Designing a minibinder for UPF0102 protein GTQ34_11780

The target was UPF0102 protein GTQ34_11780: MAKHNEFGTIGEQMAADFLYKKGYRILVKNYRYQHAEVDLIAQQGDVLAIVEVKSRTNSFLEDISSTVNRKKMRLLTLAADNFVQEKNLDVNVRFDVITIIKDMDQYKIEHLEDAFYHF

The starting binder was: QRRELAEELARRGEAYIQEIEEEDPDLDLPAFQPMYSALFRFFRAIRRNADSSPEVLERIYRDFVRELEGLRAAGRRRLRRRRRRRRQ

Here is the predicted structure of the unmutated complex.
Amino acid sequence: MAKHNEFGTIGEQMAADFLYKKGYRILVKNYRYQHAEVDLIAQQGDVLAIVEVKSRTNSFLEDISSTVNRKKMRLLTLAADNFVQEKNLDVNVRFDVITIIKDMDQYKIEHLEDAFYHF
Amino acid sequence: QRRELAEELARRGEAYIQEIEEEDPDLDLPAFQPMYSALFRFFRAIRRNADSSPEVLERIYRDFVRELEGLRAAGRRRLRRRRRRRRQ
Repeated sequence: MAKHNEFGTIGEQMAADFLYKKGYRILVKNYRYQHAEVDLIAQQGDVLAIVEVKSRTNSFLEDISSTVNRKKMRLLTLAADNFVQEKNLDVNVRFDVITIIKDMDQYKIEHLEDAFYHF
Repeated sequence: QRRELAEELARRGEAYIQEIEEEDPDLDLPAFQPMYSALFRFFRAIRRNADSSPEVLERIYRDFVRELEGLRAAGRRRLRRRRRRRRQ
């Protein structure tokens, strides 16, 4: 899907660069497991961040709880479990959202750590 | 590696949440978020204990189900309160 790939790919790289500057190690981009797709997996210390990158281009975007549905959360949990098992990691998983807002010629990045209460 | 029971219980745990998703379609994401967090912790507990006795594995599973049902009940209670306030 060409149009989605253009903005989505740029946004994912911007999110990866943002996390790198914050001290994260980017372990994988666009991780797939069964029907799940994870935009970024990054690690800082003993925290493994499972990151969803979202672009906000309209005023109808709701808060984070309304934009991430329960089925997607289950799939992300399965993907996280597989990744942790596959890499034999001893980490605490955190589910994050990074939003990228295009404002004219500028991009504003927001990092919502632990978009759920706790793991 | 001999992990048949552990793998079966992990599968049952995932299926349990899928059943909640189907049976309670009106629960919101705040009701489900802690359930998925519990699922991940459950997977870790089951895998760390894959060589443990069936009794230990079954207890890990039952504790997980108990946690899910508690979260489910809390979510249903919250939904009922929200519906009452909207009518007033």

All structures and outcomes below were computed from models of the interface, and none was measured.

The first mutant was Q33G, in the binder's second helix, where Gln33 only grazed target Phe116. Predicted stability was unchanged, and the starting design remained the incumbent. Gly33 lay loosely against target Met73, Phe116 and Tyr117, while binder Pro34 and Ser37 gained contact with Tyr117, perhaps offsetting the lost side chain.

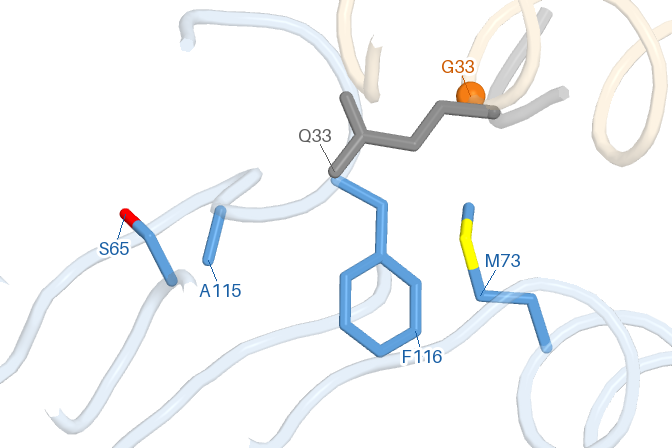
Q33G is shown with the old side chain gray, the new one orange, and target Ser65, Met73, Ala115 and Phe116 blue. The close-ups each come from a single predicted structure, whose polar contacts are dashed; the text follows the consensus of the predictions, so the two can differ.

F40L replaced a second-helix phenylalanine that rested on target Thr77, Ala80, Asp81 and Val93. It was predicted to stabilize the complex and became the incumbent. Leu40 gave up Ala80, kept the other partners and reached target Phe95. A smaller, branched hydrophobic side chain probably fitted this patch better than a flat ring.

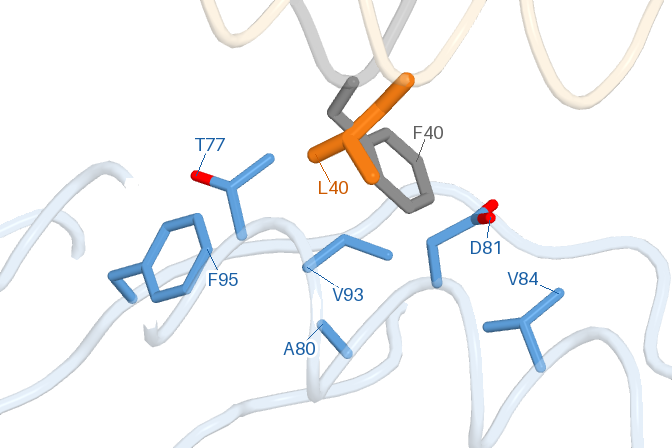
F40L is shown with target Thr77, Ala80, Asp81, Val93 and Phe95.

R47Y, further along that helix, removed an arginine that formed a salt bridge with target Asp81 and touched Gln85. The prediction was a large destabilization. The mutant could not be placed reliably on the target, so its contacts were unknown, but losing the charge pair was a plausible cause.

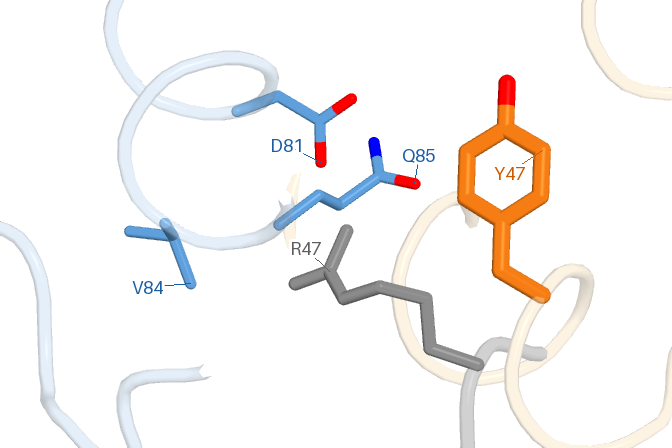
R47Y is shown with target Asp81, Val84 and Gln85.

R11A+S37M changed a residue in each of the first two helices, neither in steady contact with the target. The pair was predicted to stabilize the complex, and both replacements were carried forward. Ala11 still had no steady partner, whereas Met37 lay against target Phe95. This added hydrophobic contact may have helped, although neither replacement was tested alone.

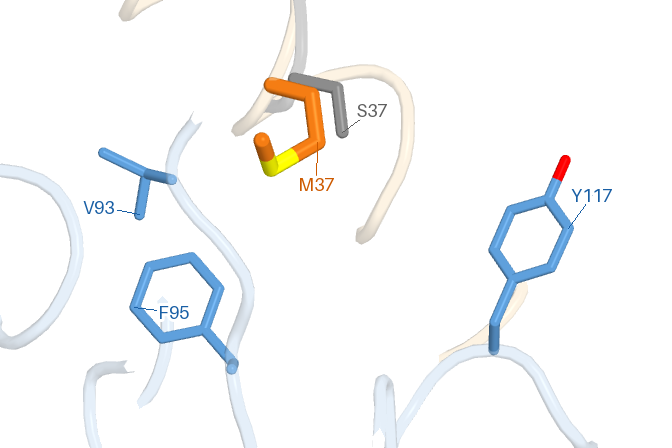
S37M is shown with target Val93, Phe95 and Tyr117.

L39Y+R44K altered the second helix, where Leu39 brushed target Leu78 and Arg44 hydrogen-bonded to the backbone of target Val91. The modelled complex was greatly destabilized, and no dependable binding arrangement emerged. Tyrosine may have been too bulky, or lysine a poor substitute for arginine's hydrogen bonding, but the two effects could not be separated.

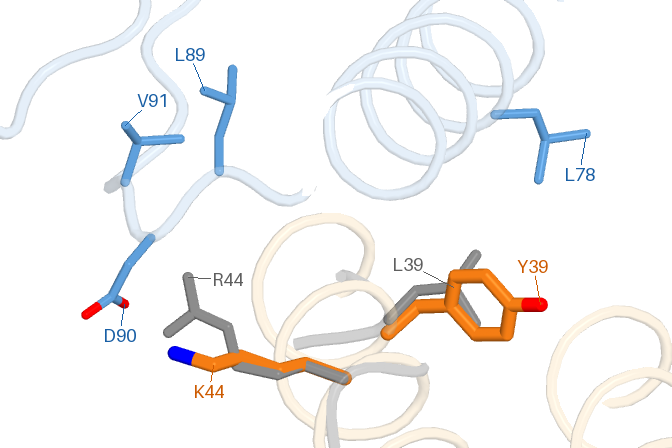
L39Y+R44K is overlaid on the earlier design's pose, with target Leu78, Leu89, Asp90 and Val91.

R47Y was then made in the current incumbent, whose Arg47 still paired with target Asp81 and touched Gln85. It was again predicted to destabilize the complex severely. This time Tyr47 could be located, and it kept the Gln85 contact without the salt bridge. That suggested the positive charge was what mattered here.

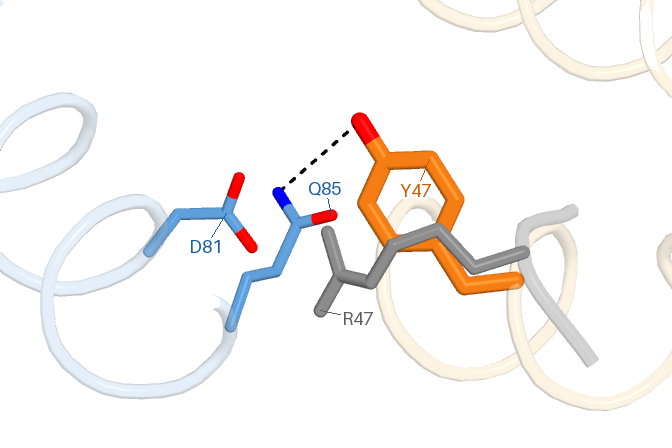
R47Y is shown with target Asp81 and Gln85.

Q18E replaced a first-helix glutamine that leaned on target Arg74. Predicted stability held level, and the replacement was not kept. Glu18 formed a salt bridge with Arg74, while binder Glu21 lost a backbone hydrogen bond to target Arg70. A new charge pair often yields little, because both partners must shed some water to form it.

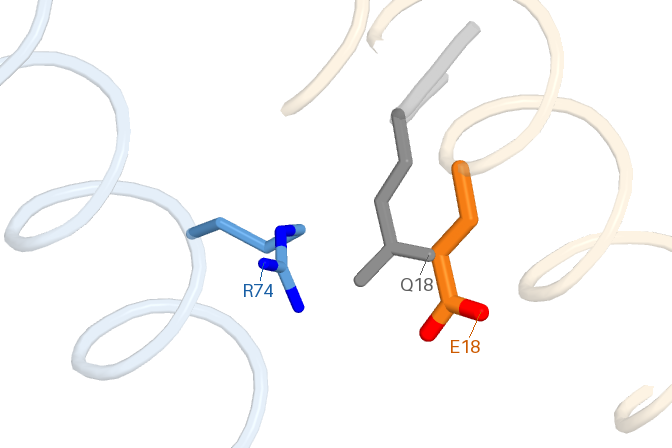
Q18E is shown with target Arg74.

M37W enlarged the second-helix methionine that contacted target Phe95. A large predicted destabilization followed. Trp37 reached target Val93 and Phe116 as well as Phe95, but binder Leu29, Pro30 and Gln33 lost their respective contacts with target Phe116, Phe119 and Tyr117. The rigid ring probably made room for itself at the expense of the start of the helix.

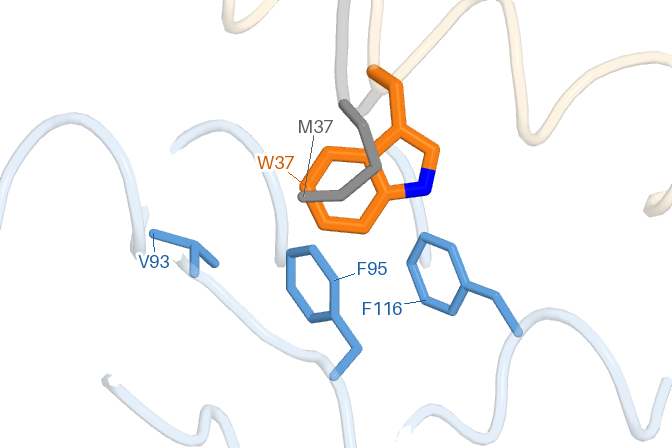
M37W is shown with target Val93, Phe95 and Phe116.

L29P+R44Q changed two second-helix residues. Leu29 had nestled against target Val68, Met73 and Phe116, and Arg44 had bonded to the backbone of target Val91. The pair was predicted to be neutral, so the incumbent stayed. Pro29 made only faint contacts, while Gln44 preserved the hydrogen bond. A salt bridge to target Arg74 also passed from binder Glu21 to Glu14, so rearrangement may have offset the lost packing.

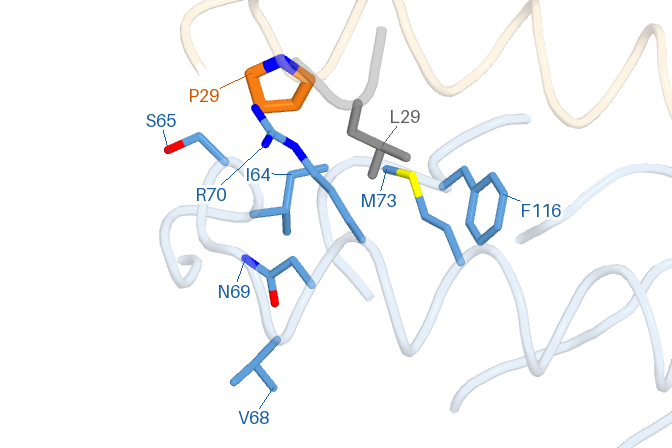
L29P is shown with target residues including Val68, Met73 and Phe116.

P25W lay in the loop between the first two helices, where Pro25 skimmed target Arg70. It left predicted stability about the same and was set aside. Trp25 made a backbone hydrogen bond to Arg70 as binder Glu21 lost one, and gains and losses elsewhere apparently balanced too.

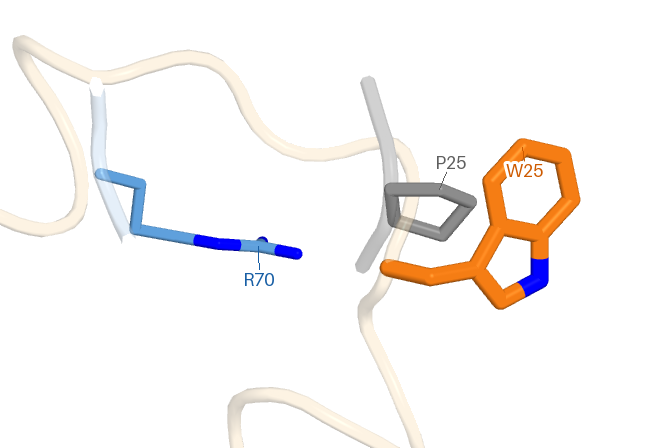
P25W is shown with target Arg70.

Y36R replaced a second-helix tyrosine that lay across target Met73, Arg74 and Thr77 and hydrogen-bonded to the backbone of Arg70. The mutant was predicted to destabilize the complex greatly, and its position on the target was uncertain. It likely paid twice, by losing a well-seated ring and by bringing positive charge near two target arginines.

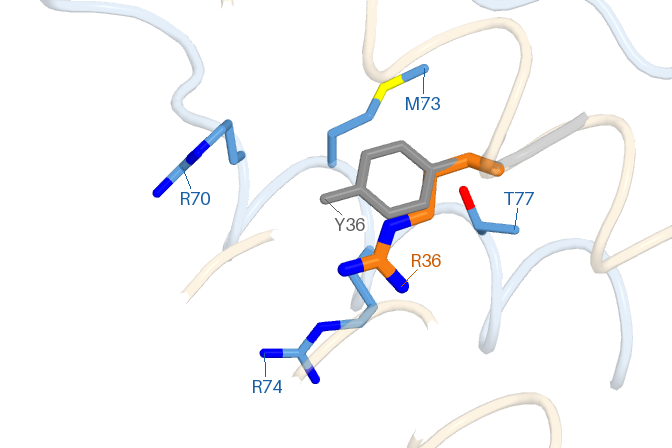
Y36R is overlaid on the earlier design's pose, with target Arg70, Met73, Arg74 and Thr77.

L40H changed the second-helix leucine then touching target Thr77, Asp81 and Val93. The computed complex was destabilized. His40 hydrogen-bonded to Asp81 and kept Val93 but lost Thr77. The new bond apparently did not repay the cost of placing a polar ring in a partly hydrophobic site.

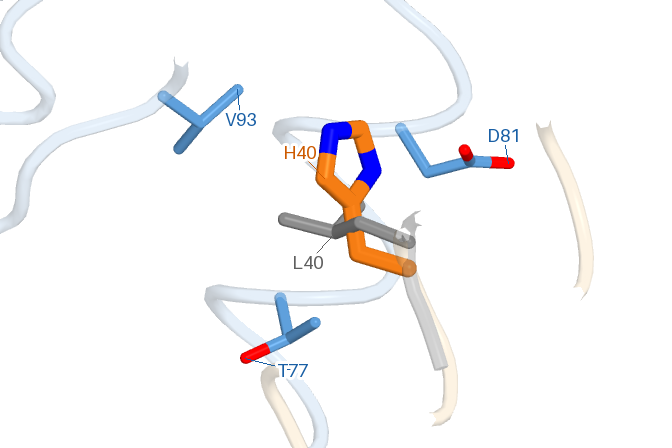
L40H is shown with target Thr77, Asp81 and Val93.

P30I, early in the second helix, removed a proline that sat against target Phe119. No appreciable change in stability was predicted, and the incumbent stood. Ile30 found no steady partner, while binder Arg44 gained contacts with target Asp90, Val91 and Asn92. The Phe119 contact therefore seemed dispensable.

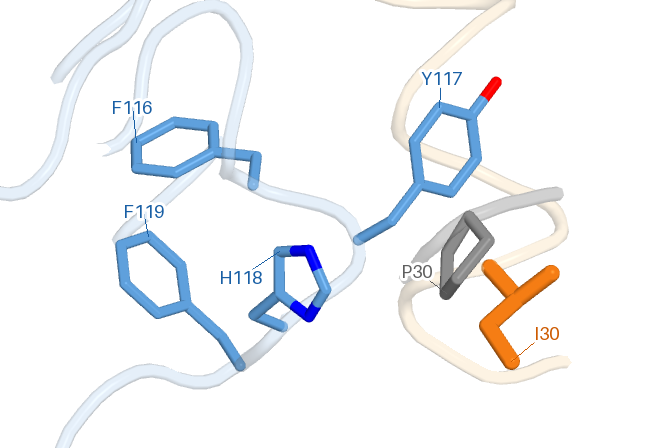
P30I is shown with target Phe116, Tyr117, His118 and Phe119.

A10R lengthened a first-helix alanine that had no consistent contact with the target. This mutant was predicted to stabilize the complex and took over as the incumbent. Arg10 formed a salt bridge with target Asp81, joining binder Arg47 on that acid, which probably explained the gain. Binder Leu29 and Pro30 also picked up target Tyr117, although backbone hydrogen bonds to target Arg70 were lost.

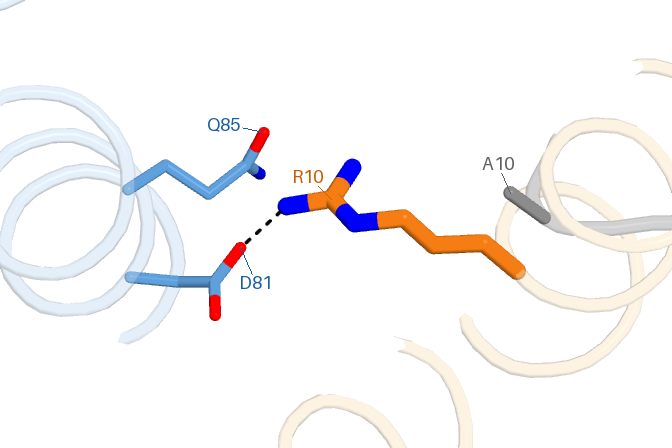
A10R is shown with target Asp81 and Gln85.

R44Q was next tried alone. In this incumbent, second-helix Arg44 formed a salt bridge with target Asp90, touched Val91 and hydrogen-bonded to Asn92. The replacement was predicted to destabilize the complex, and Gln44 retained only a glancing contact with Val91. Glutamine may have been tolerated earlier because the arginine then had just a backbone hydrogen bond to lose, though the accompanying L29P clouded that comparison.

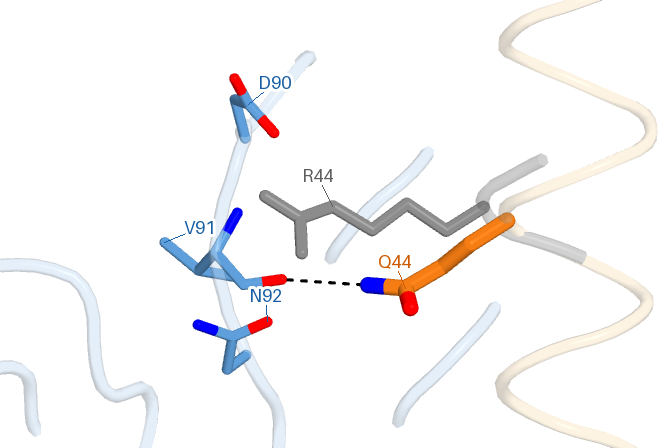
R44Q is shown with target Asp90, Val91 and Asn92.

L40E put an acid in place of the second-helix leucine seated among target Thr77, Asp81, Val93 and Phe95. The predicted destabilization was large. Of those partners, Glu40 kept only Val93. A carboxylate would be costly to bury here and would likely repel Asp81, which could explain why it fared worse than histidine had.

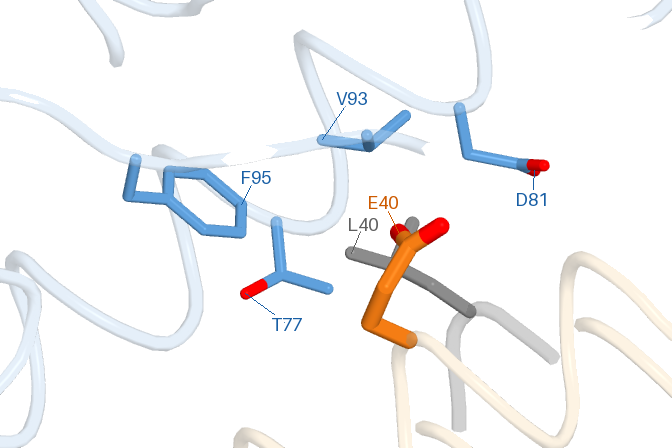
L40E is shown with target Thr77, Asp81, Val93 and Phe95.

L40F+R47Y restored phenylalanine at that same site and replaced the second-helix arginine paired with target Asp81. Together they strongly destabilized the modelled complex. Phe40 touched target Asp81, Val84 and Val93 but missed Thr77 and Phe95, and Tyr47 met only target Gln85. Both residues had been disfavored separately, so both may have contributed.

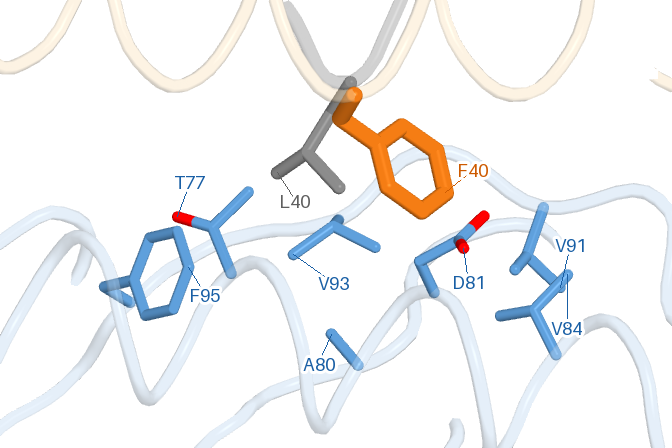
L40F is shown with target residues including Thr77, Asp81, Val84, Val93 and Phe95.

F43W enlarged a second-helix ring that rested on target Leu78 and Asp81. Predicted stability was essentially unaltered, and phenylalanine stayed. Trp43 kept Asp81 but lost Leu78, while binder Gln33 gained packing and a hydrogen bond with target Tyr117. The larger ring seemed to be accommodated without benefit.

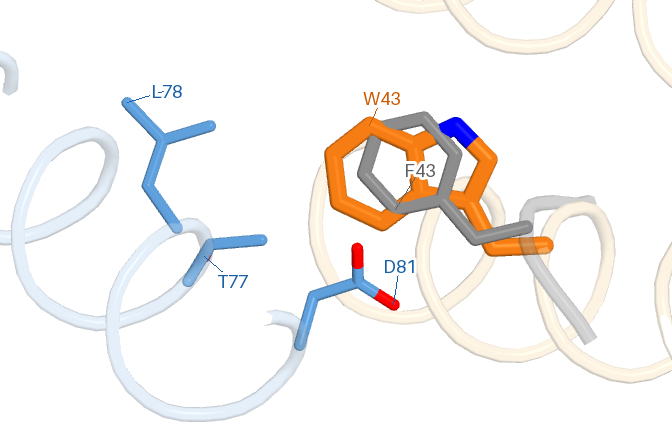
F43W is shown with target Thr77, Leu78 and Asp81.

The best design carried A10R+R11A+S37M+F40L and was predicted to form a far more stable complex than the starting binder, with a confidently modelled interface. Its sequence was: QRRELAEELRARGEAYIQEIEEEDPDLDLPAFQPMYMALLRFFRAIRRNADSSPEVLERIYRDFVRELEGLRAAGRRRLRRRRRRRRQ

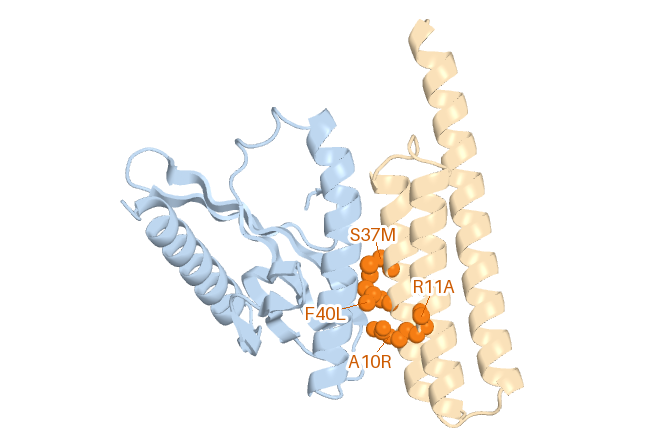
The final complex is shown with the target pale blue, the binder pale orange, and side chains that differ from the start as orange spheres.

The predictions favored a binder with a hydrophobic center on its second helix. Binder Tyr36 covered target Met73, Arg74 and Thr77, and a medium-sized aliphatic residue, Leu40, fitted against target Thr77, Val93 and Phe95. A flexible methionine at binder position 37 suited Phe95, although its benefit was seen only together with R11A. Either phenylalanine or tryptophan served at position 43.

Beside this center, the predictions favored arginines facing the target's acids, with binder Arg10 and Arg47 on Asp81 and binder Arg44 on Asp90. Binder Arg48 also paired with Asp90 but was never varied. Binder positions 18, 25, 29, 30 and 33 tolerated the replacements tried without any predicted gain. The changes to avoid, according to the models, were a polar or acidic residue at position 40, tryptophan at 37, arginine at 36, and loss of the salt bridges made from 44 and 47.